A proline in a loop of the target sits at the heart of this site, with the starting nanobody's framework and all three CDRs gathered around it. Nearby lie a tryptophan, a phenylalanine and several acidic side chains. The target is a xylose isomerase-like TIM barrel domain-containing protein from Eubacteriales.

The target sequence is MIDFAINVEMLYPGMDICEKIERVHAAGFQAIEFWGWQDKDLAKLKATCKHLGVKVRAFSGTGDWSLCDREHSGEYIDWIKKTIEVAKDLECDTLILFPNHFTPNGCADFRSKYSHEAMIANITATLTRLAPVLEAANMTVLLEPICNIGSDGGMSVTDTSVGADIVRAVGSPSVKLLCDVFHMQMMHGKLLQNITDNMDIVPYVHIADAPDRHEPGTGEIHFDYLLPQLKANGYDSTICFEYVPAGEAEEGFPAIKRLCDMLA

The starting nanobody is QVQLVESGGGLVQPGGSLRLSCAASGFDIRNFYMSWVRQAPGEGFEWVSSISSNGYRYDGDSAKGRFTTSRDDAKNTLYLQMSNLQPEDTGVYYCATTKVFFGIIIFTSWGQGTQVTVSS

The two are predicted to dock like this:
């Protein structure tokens, strides 16, 4: 059975996350996602989610170090261990990991330090070291390929097939792939084929339209074809809406709810 | 309550130096990217520089080679050391807490700013 979540980070800019959660819960969402935890009042967040019966479905696990940088793989792993404790406190079992961490200049760029092949090997090695920690903690991490448009070419894993190869090489039930259809459309297209070819390792799909990353229906992706076909091919896991509202946030919720109802 | 208070601005001649400070209260800056942002008269906001929770610095084009951002987490204070100031550096300088995502810089809490004026 497909379950739905909404990422609240880009909704209601400047608003406290707990108020954002109240707003999306009032609109009918029972599961949320957010980015990093460091700027959140975790006690208030936990209490709000418990009061409303809202699940924290996933949040970003990547901090200020990159998977593709083997020099700091120890610091990366230590950060994930700390983040696991936060996740447990929020009753969240899923973290989203980026190949390169984001920076004000785009992303941390390691092309002068490593070849592309070395970056892939570094990611694989760090995730392999992390796997037993995740397994012991009953945590899942999702590697998310990210398009290069916002990083001037510095993102180490941009293609779904490369991300899938890494996840399969790690070979842990705790290390899976996130398919973000916005990033996929911006890099290679073939959205349905890439997800269905990797269905066994993709428990989580991000949805936003392209090229402007707004609500479904504002761009070029044919969601009325894509989503029913994913379901028909046996997708039974999470779909999370992560987008920049084109206008006021509430104006976009009907389009999202229509897609959720279509897949029910 | 979250507050950011900038200080250290003033009038300097071209080629001069200033050190800006940003005192934070109501939260610990150690958990945040901290940024300097400026606004020249009649212009929009321009990102000047950021420093991560781990001390890594990221500079905008205007800051490279001339400005150095630093943080003292024990004092809950952000600094901007500016050198070789030119008239185009005139503006109000703001301290802000920052998130970064996919090439987007999001400024979440702001100070009231401190005026820097560079003129002969």
């Amino acid at each position: 059975m497909i379950d739905f979540a909404i990422n609240v980070e880009m909704l209601y800019p400047g608003m406290d996350i707990c108020e954002k959660i109240e707003r999306v819960h009032a609109a009918g969402f029972q599961a949320i996602e957010f980015w990093g935890w460091q700027d959140k009042d975790l006690a208030k967040l936990k209490a709000t989610c418990k009061h409303l019966g809202v699940k924290v479905r996933a949040f970003s696990g990547t901090g200020d170090w990159s998977l593709c940088d083997r020099e700091h793989s120890g610091e990366y792993i230590d950060w994930i261990k700390k983040t696991i404790e936060v996740a447990k406190d929020l009753e969240c079992d899923t973290l989203i990991l980026f190949p390169n961490h984001f920076t004000p200049n785009g992303c941390a760029d390691f092309r002068s330090k490593y070849s592309h092949e070395a970056m892939i090997a570094n990611i694989t090695a760090t995730l392999t070291r992390l796997a037993p920690v995740l397994e012991a903690a009953n945590m899942t991490v999702l590697l998310e390929p990210i398009c290069n448009i916002g990083s001037d070419g510095g993102m180490s894993v941009t293609d779904t097939s490369v991300g899938a190869d890494i996840v399969r090489a790690v070979g842990s039930p705790s290390v899976k792939l996130l398919c973000d259809v916005f990033h996929m459309q911006m890099m290679h297209g073939k959205l349905l084929q890439n997800i269905t070819d990797n269905m066994d390792i993709v428990p989580y799909v991000h949805i936003a339209d392209a090229p402007d990353r707004h609500e479904p229906g504002t761009g070029e992706i044919h969601f009325d074809y894509l989503l029913p076909q994913l379901k028909a091919n046996g997708y039974d896991s999470t779909i999370c809406f992560e987008y920049v509202p084109a206008g006021e946030a509430e104006e976009g919720f009907p389009a999202i709810k229509r897609l959720c109802d279509m897949l029910a | 309550q979250v507050q950011l208070v900038e200080s250290g601005g003033g009038l300097v001649q071209p080629g001069g130096s200033l050190r800006l400070s940003c005192a934070a209260s109501g939260f610990d800056i150690r958990n945040f990217y901290m940024s300097w942002v400026r606004q020249a008269p009649g212009e929009g906001f321009e990102w000047v520089s950021s420093i991560s929770s781990n001390g890594y610095r990221y500079d905008g084009d205007s800051a490279k080679g001339r400005f150095t951002t630093s943080r003292d987490d024990a004092k809950n204070t952000l600094y901007l050391q500016m050198s070789n100031l030119q008239p185009e550096d005139t503006g109000v300088y703001y301290c802000a807490t920052t998130k970064v995502f996919f090439g987007i810089i999001i400024f979440t809490s702001w100070g009231q700013g401190t005026q820097v004026t560079v003129s002969s």

Residues are numbered sequentially along each chain, not by an antibody scheme. Structures and outcomes alike are computed, so every verdict is a prediction and none comes from an assay. Each mutant is built on and compared with the parent, the best design so far.

We begin in the binder's CDR3 with F101G, removing a ring that rests against target W35, F102 and R213. The takeaway is that predicted binding improves greatly, and this mutant becomes the parent. The glycine only grazes W35 and F102, while binder I104 now reaches W35 and binder N31 leaves target Q38. Probably the ring crowds this spot, and glycine's small size and flexibility let the loop settle.

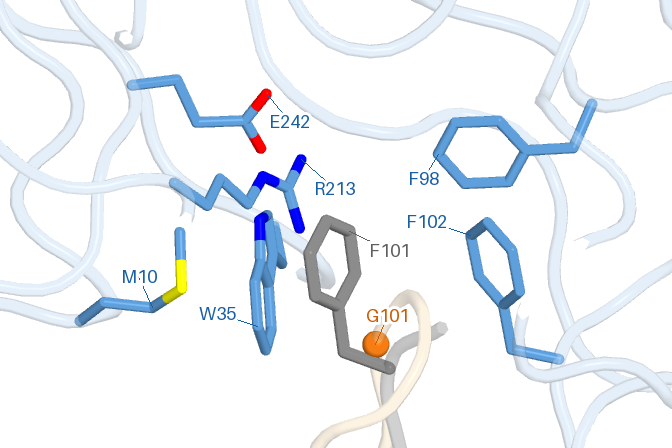
F101G, with the old side chain in gray, the new residue in orange and target residues, including W35, F102 and R213, in blue. In every panel, a dashed line is a polar contact in that particular model; the description keeps to bonds found in a majority of the models.

In CDR2, Y56F takes the hydroxyl off a tyrosine that has no stable contact with the target. If the binder takes on this mutation, its engagement is expected to strengthen, so we keep it. F56 lies against target W65, and the less polar ring plausibly makes a better neighbor for the indole.

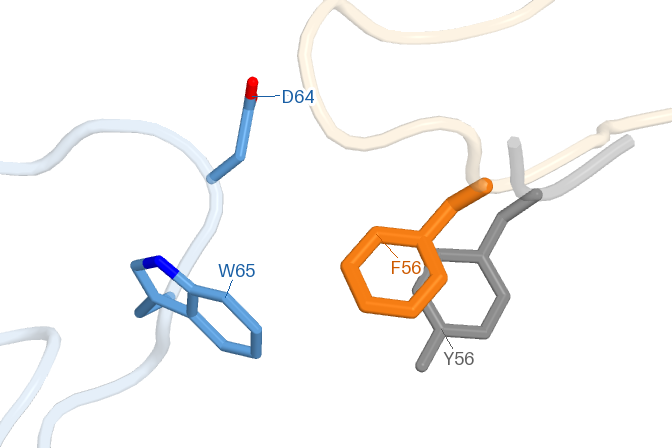
Y56F beside target D64 and W65.

Also in CDR2, S52Y enlarges a serine that just brushes target D64. The predicted outcome is a loss, and the parent stays. The tyrosine contacts target D64 and P104 and hydrogen bonds to the backbone of target F102, and binder N54 and Y58 gain hydrogen bonds too. But binder S50 comes off P104 and I106 off target M10, suggesting that the ring fits only by disturbing the rest of the interface.

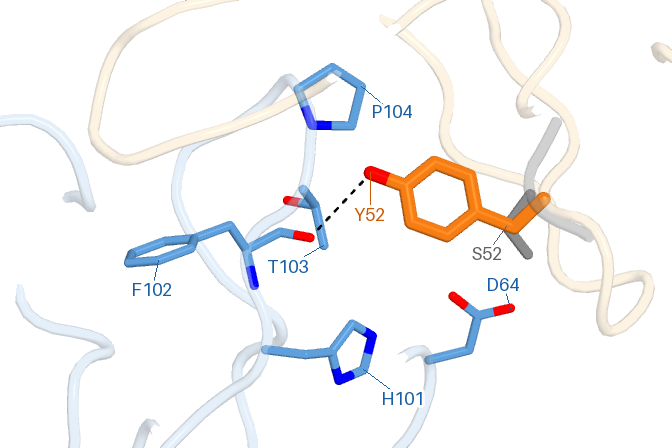
S52Y with target D64, H101, F102 and P104.

G101N restores a side chain in CDR3 where the glycine skims target W35 and F102. Here the modelled binding deteriorates sharply, so glycine remains. The asparagine presses on both aromatics, and binder I106 loses target M10. With phenylalanine and asparagine both doing far worse than glycine, I suspect the position lacks room or needs a backbone shape that glycine adopts more easily.

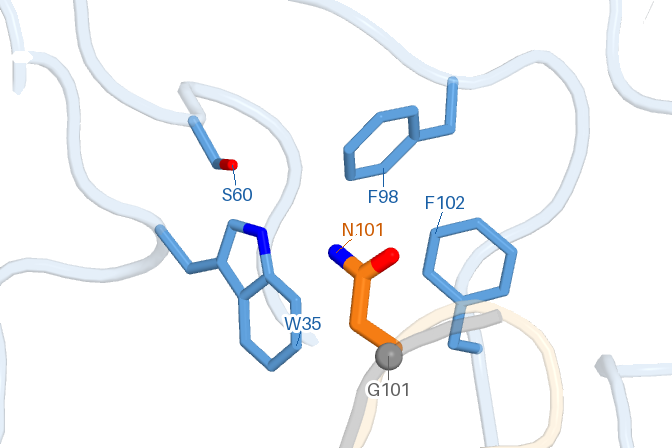
G101N near target W35, F98 and F102.

Y58H changes a CDR2 tyrosine lying across target T103, P104 and N105. With this mutation, engagement is predicted to weaken, and we leave it behind. Histidine keeps T103 and P104 but gives up N105, and binder S50 slips off P104, although binder S53 and N54 gain hydrogen bonds to target D64. The polar imidazole may suit this surface less well, but the contacts don't settle the cause.

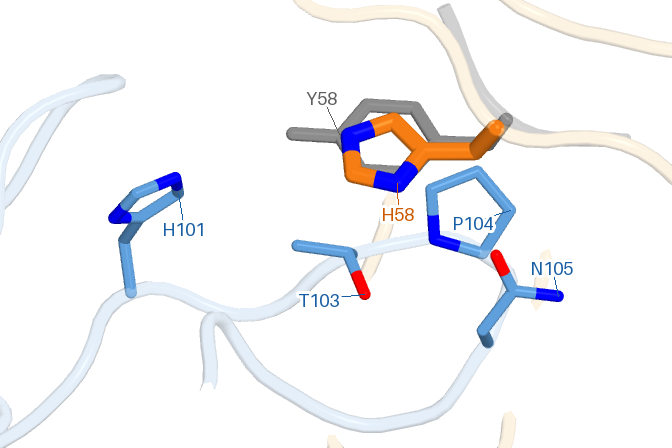
Y58H along target T103, P104 and N105.

Next door, D59S replaces a CDR2 aspartate whose backbone hydrogen bonds to target N105. The computed result is essentially no change, and the parent keeps its aspartate. Serine makes the same bond, as one might expect of a main-chain contact.

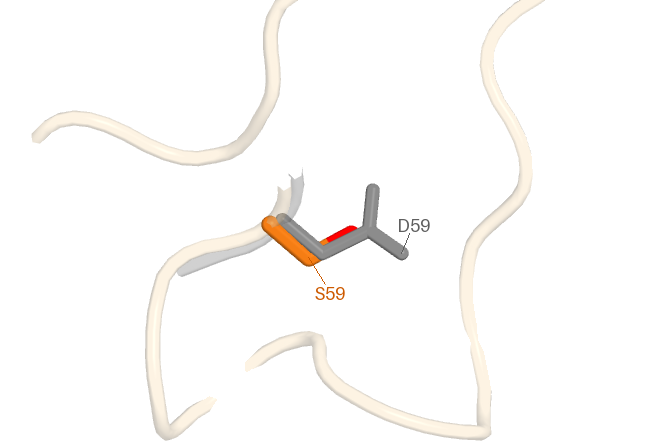
D59S, with no target residue near enough to be drawn.

Back in CDR3, F102V shrinks a binder ring that nestles among target F102, I146, C147, F182 and H183. The upshot is that predicted binding deteriorates, and the mutant is dropped. Valine reaches only target F102 and I146, and binder I104 lets go of target W35. It probably gives up much of the ring's packing without offering any polar interaction in exchange.

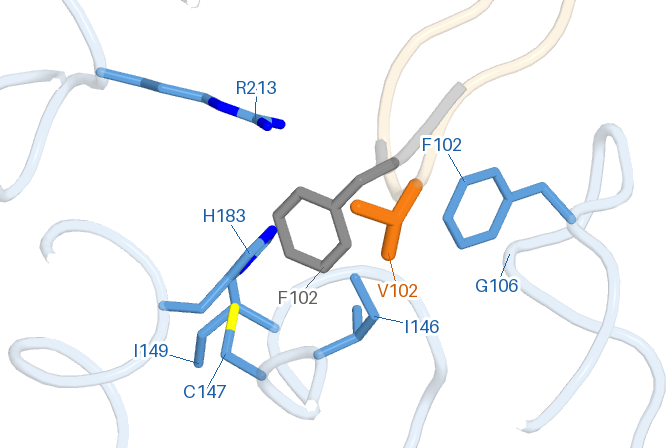
Binder F102V with target F102, I146, C147 and H183.

S53V alters a CDR2 serine that hydrogen bonds to target D64. If the binder takes it on, engagement is expected to be preserved, which leaves the parent in place. Valine hardly touches D64, but binder S52 now bonds to that aspartate, perhaps making up the difference.

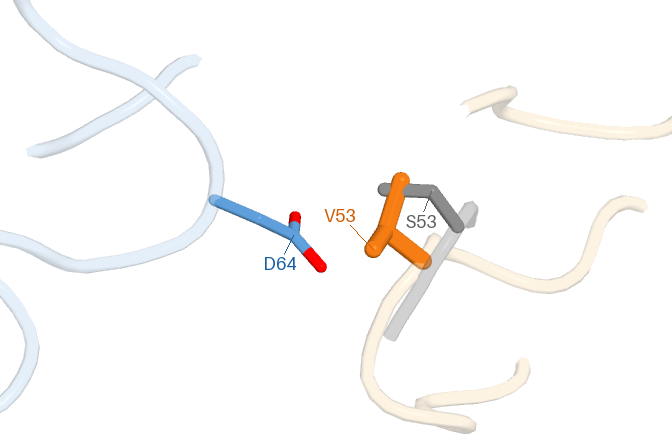
S53V next to target D64.

S52R puts a long cation in place of the CDR2 serine that sits lightly against target D64. The modelled outcome is a loss, so serine stays. Arginine does form a salt bridge with D64, and it touches target H101 and bonds to the backbone of target F102. Yet, as with tyrosine, binder S50 loses target P104 and I106 loses M10. Two different large side chains cost the same contacts, which points to bulk as the problem.

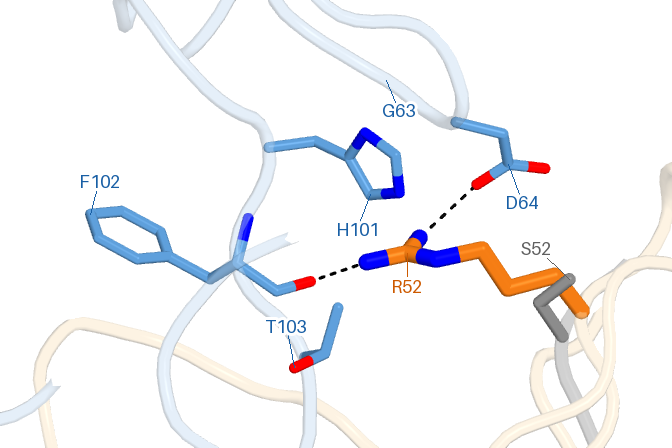
S52R with target D64, H101 and F102.

The next mutant carries two CDR3 mutations, F102S and T108D. In the parent, the phenylalanine sits among target F102, I146, C147, F182 and H183, while the threonine only grazes target G14. The verdict is that predicted binding improves, and both go into the new parent. S102 retains target F102 and hydrogen bonds through its backbone to R213, while D108 settles against G14 and bonds to its backbone. Binder I104 shifts from target W35 to R213. Either new bond could help, and this mutant alone cannot apportion the credit.

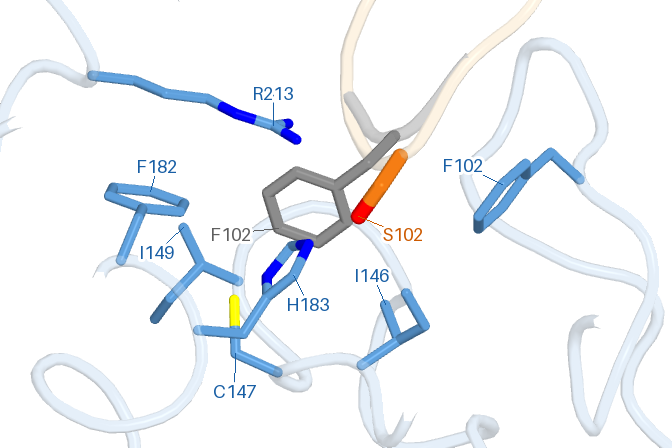
Binder F102S, from the double mutant, with target F102, I146, F182, H183 and R213.

S102F reverses one of that pair, replacing the serine that touches target F102 and bonds to R213 while leaving binder D108 in place. With the ring back, engagement is predicted to stay about the same, so we continue with serine. The phenylalanine regains its broad hydrophobic seat and also meets target G150 and R213, while binder I104 loses R213. Aromatic packing and a small polar residue seem to be comparable solutions here, which makes T108D the likely source of the previous gain.

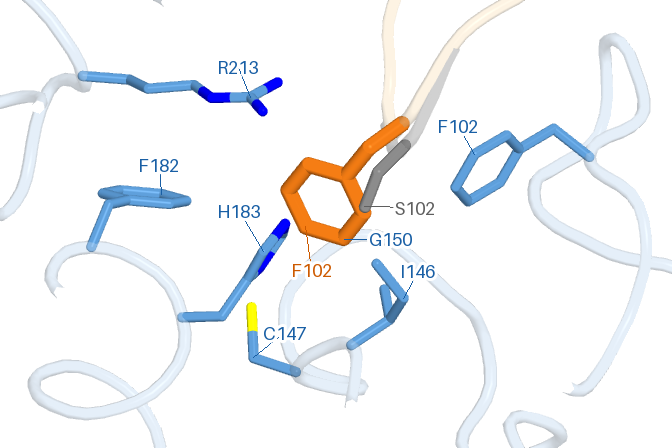
Binder S102F among target F102, I146, C147, F182, H183 and R213.

Further along CDR3, I106T changes an isoleucine that leans on target M10 and W35. The computed effect on engagement is a loss, and isoleucine is retained. Threonine makes no lasting contact with the target, presumably being too short and polar for the methionine and tryptophan surface.

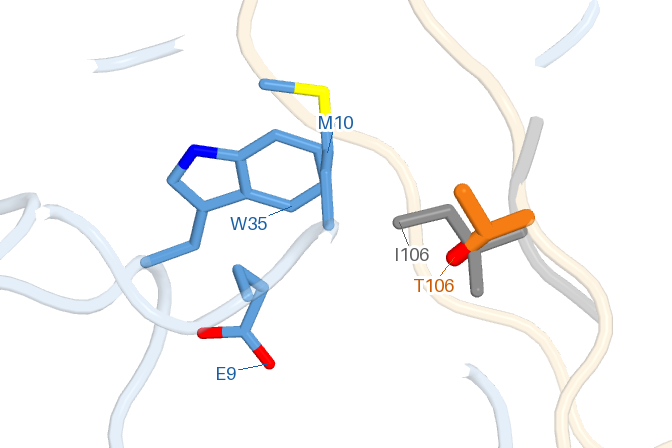
I106T near target E9, M10 and W35.

I105V trims a methyl group from the neighboring CDR3 isoleucine, which rests on target P104. This time predicted binding improves, and the mutant becomes the parent. Valine still sits on the proline, and the contact changes come elsewhere. Binder S52 bonds to target D64, and N54 touches D64 and bonds to Q38. Meanwhile binder Y33 and D59 lose their bonds to target D64 and N105, and S50 eases off P104. The smaller side chain may let the binder reseat, though such a mixed exchange doesn't clearly explain the gain.

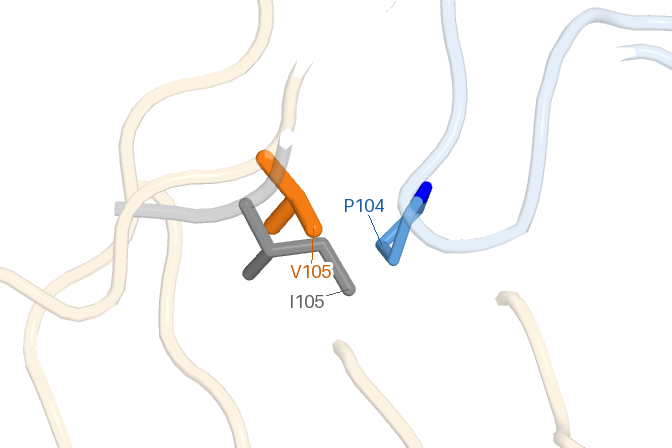
I105V against target P104.

Y58V removes the CDR2 tyrosine that, in this parent, covers target T103 and P104 and hydrogen bonds to D64 and H101. If the binder adopts it, engagement is expected to hold, and the parent is unchanged. Valine touches only T103, while the backbone of binder N54 picks up a bond to D64. The ring is apparently dispensable here, so histidine's poorer showing in an earlier parent is unlikely to be a simple matter of size.

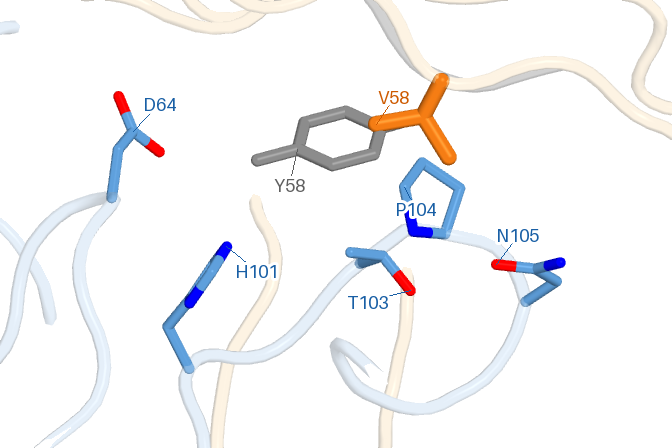
Y58V with target D64, H101, T103 and P104.

S50R lengthens a CDR2 serine that now has only glancing contact with target P104. The predicted outcome is a large loss, and the mutant is discarded. Arginine reaches the proline, but binder Y33 and V100 both come off it. Binder N54 also loses its bond to target Q38, although Y33 regains one to D64. Most likely the bulky, charged side chain displaces better partners from a nonpolar ring that offers it no countercharge.

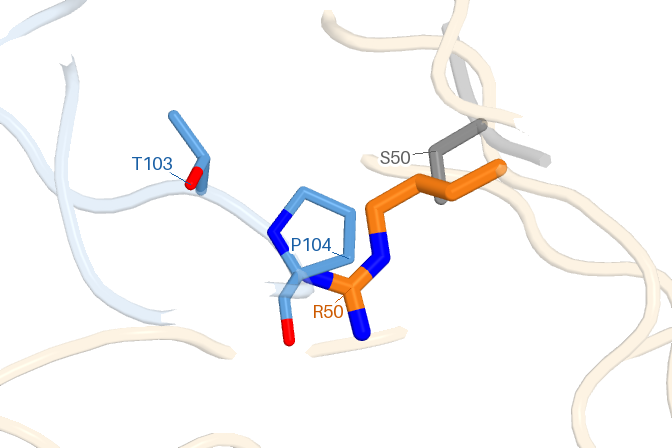
S50R beside target T103 and P104.

In CDR1, Y33F strips the hydroxyl from a tyrosine lying on target P104. The takeaway is that modelled binding holds steady, so the parent keeps tyrosine. Phenylalanine stays on the proline, while binder S53 gains a bond to target Q38 and N54 loses its packing against D64. The hydroxyl appears to add little to what the ring does.

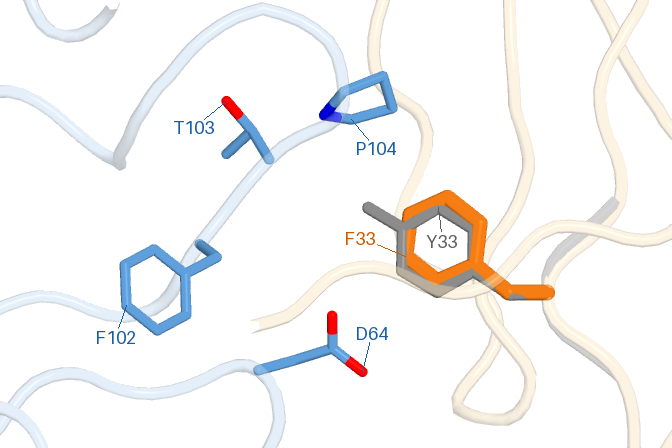
Y33F with target D64, F102 and P104.

The best design overall combines Y56F, F101G, F102S, I105V and T108D. It is predicted to bind far better than the start, and its interface is modelled with confidence.

Its sequence is QVQLVESGGGLVQPGGSLRLSCAASGFDIRNFYMSWVRQAPGEGFEWVSSISSNGFRYDGDSAKGRFTTSRDDAKNTLYLQMSNLQPEDTGVYYCATTKVGSGIVIFDSWGQGTQVTVSS

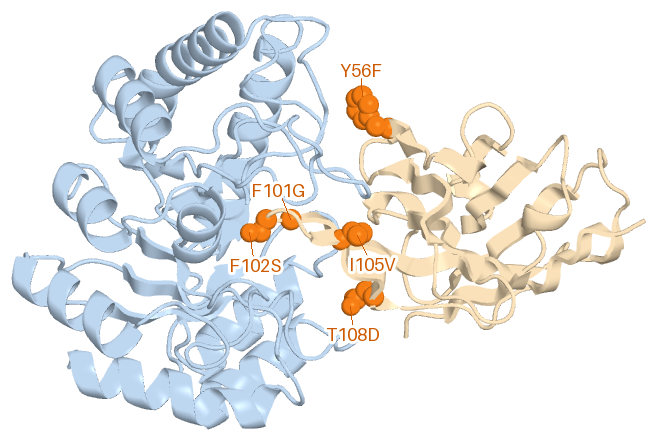
The final complex, with the target in pale blue, the binder in pale orange and the side chains that differ from the start as orange spheres.

For this target, the predictions favor a close, uncrowded fit around P104, supplied by a ring at binder position 33, framework W47, V100 and a compact valine at 105. Target W35 and M10 are best met by a hydrophobic residue such as binder I106, with glycine at 101, and target W65 by phenylalanine at 56. Binder position 58 accepts tyrosine or valine. Position 102 takes either phenylalanine or serine, which in the final model hydrogen bonds to target H183, R213 and E242.

Among the polar contacts, the models favor aspartate at binder 108 against the backbone of target G14, and small residues such as S52 and N54 around target D64 and Q38. Binder K99 forms salt bridges with target E9 and D39 despite the nearby target K40, though it is never varied. The predictions argue against large side chains at binder 50 and 52, phenylalanine or asparagine at 101, histidine at 58, valine at 102 and threonine at 106. Above all, they discourage winning a new contact, even a salt bridge, at the cost of the packing already in place.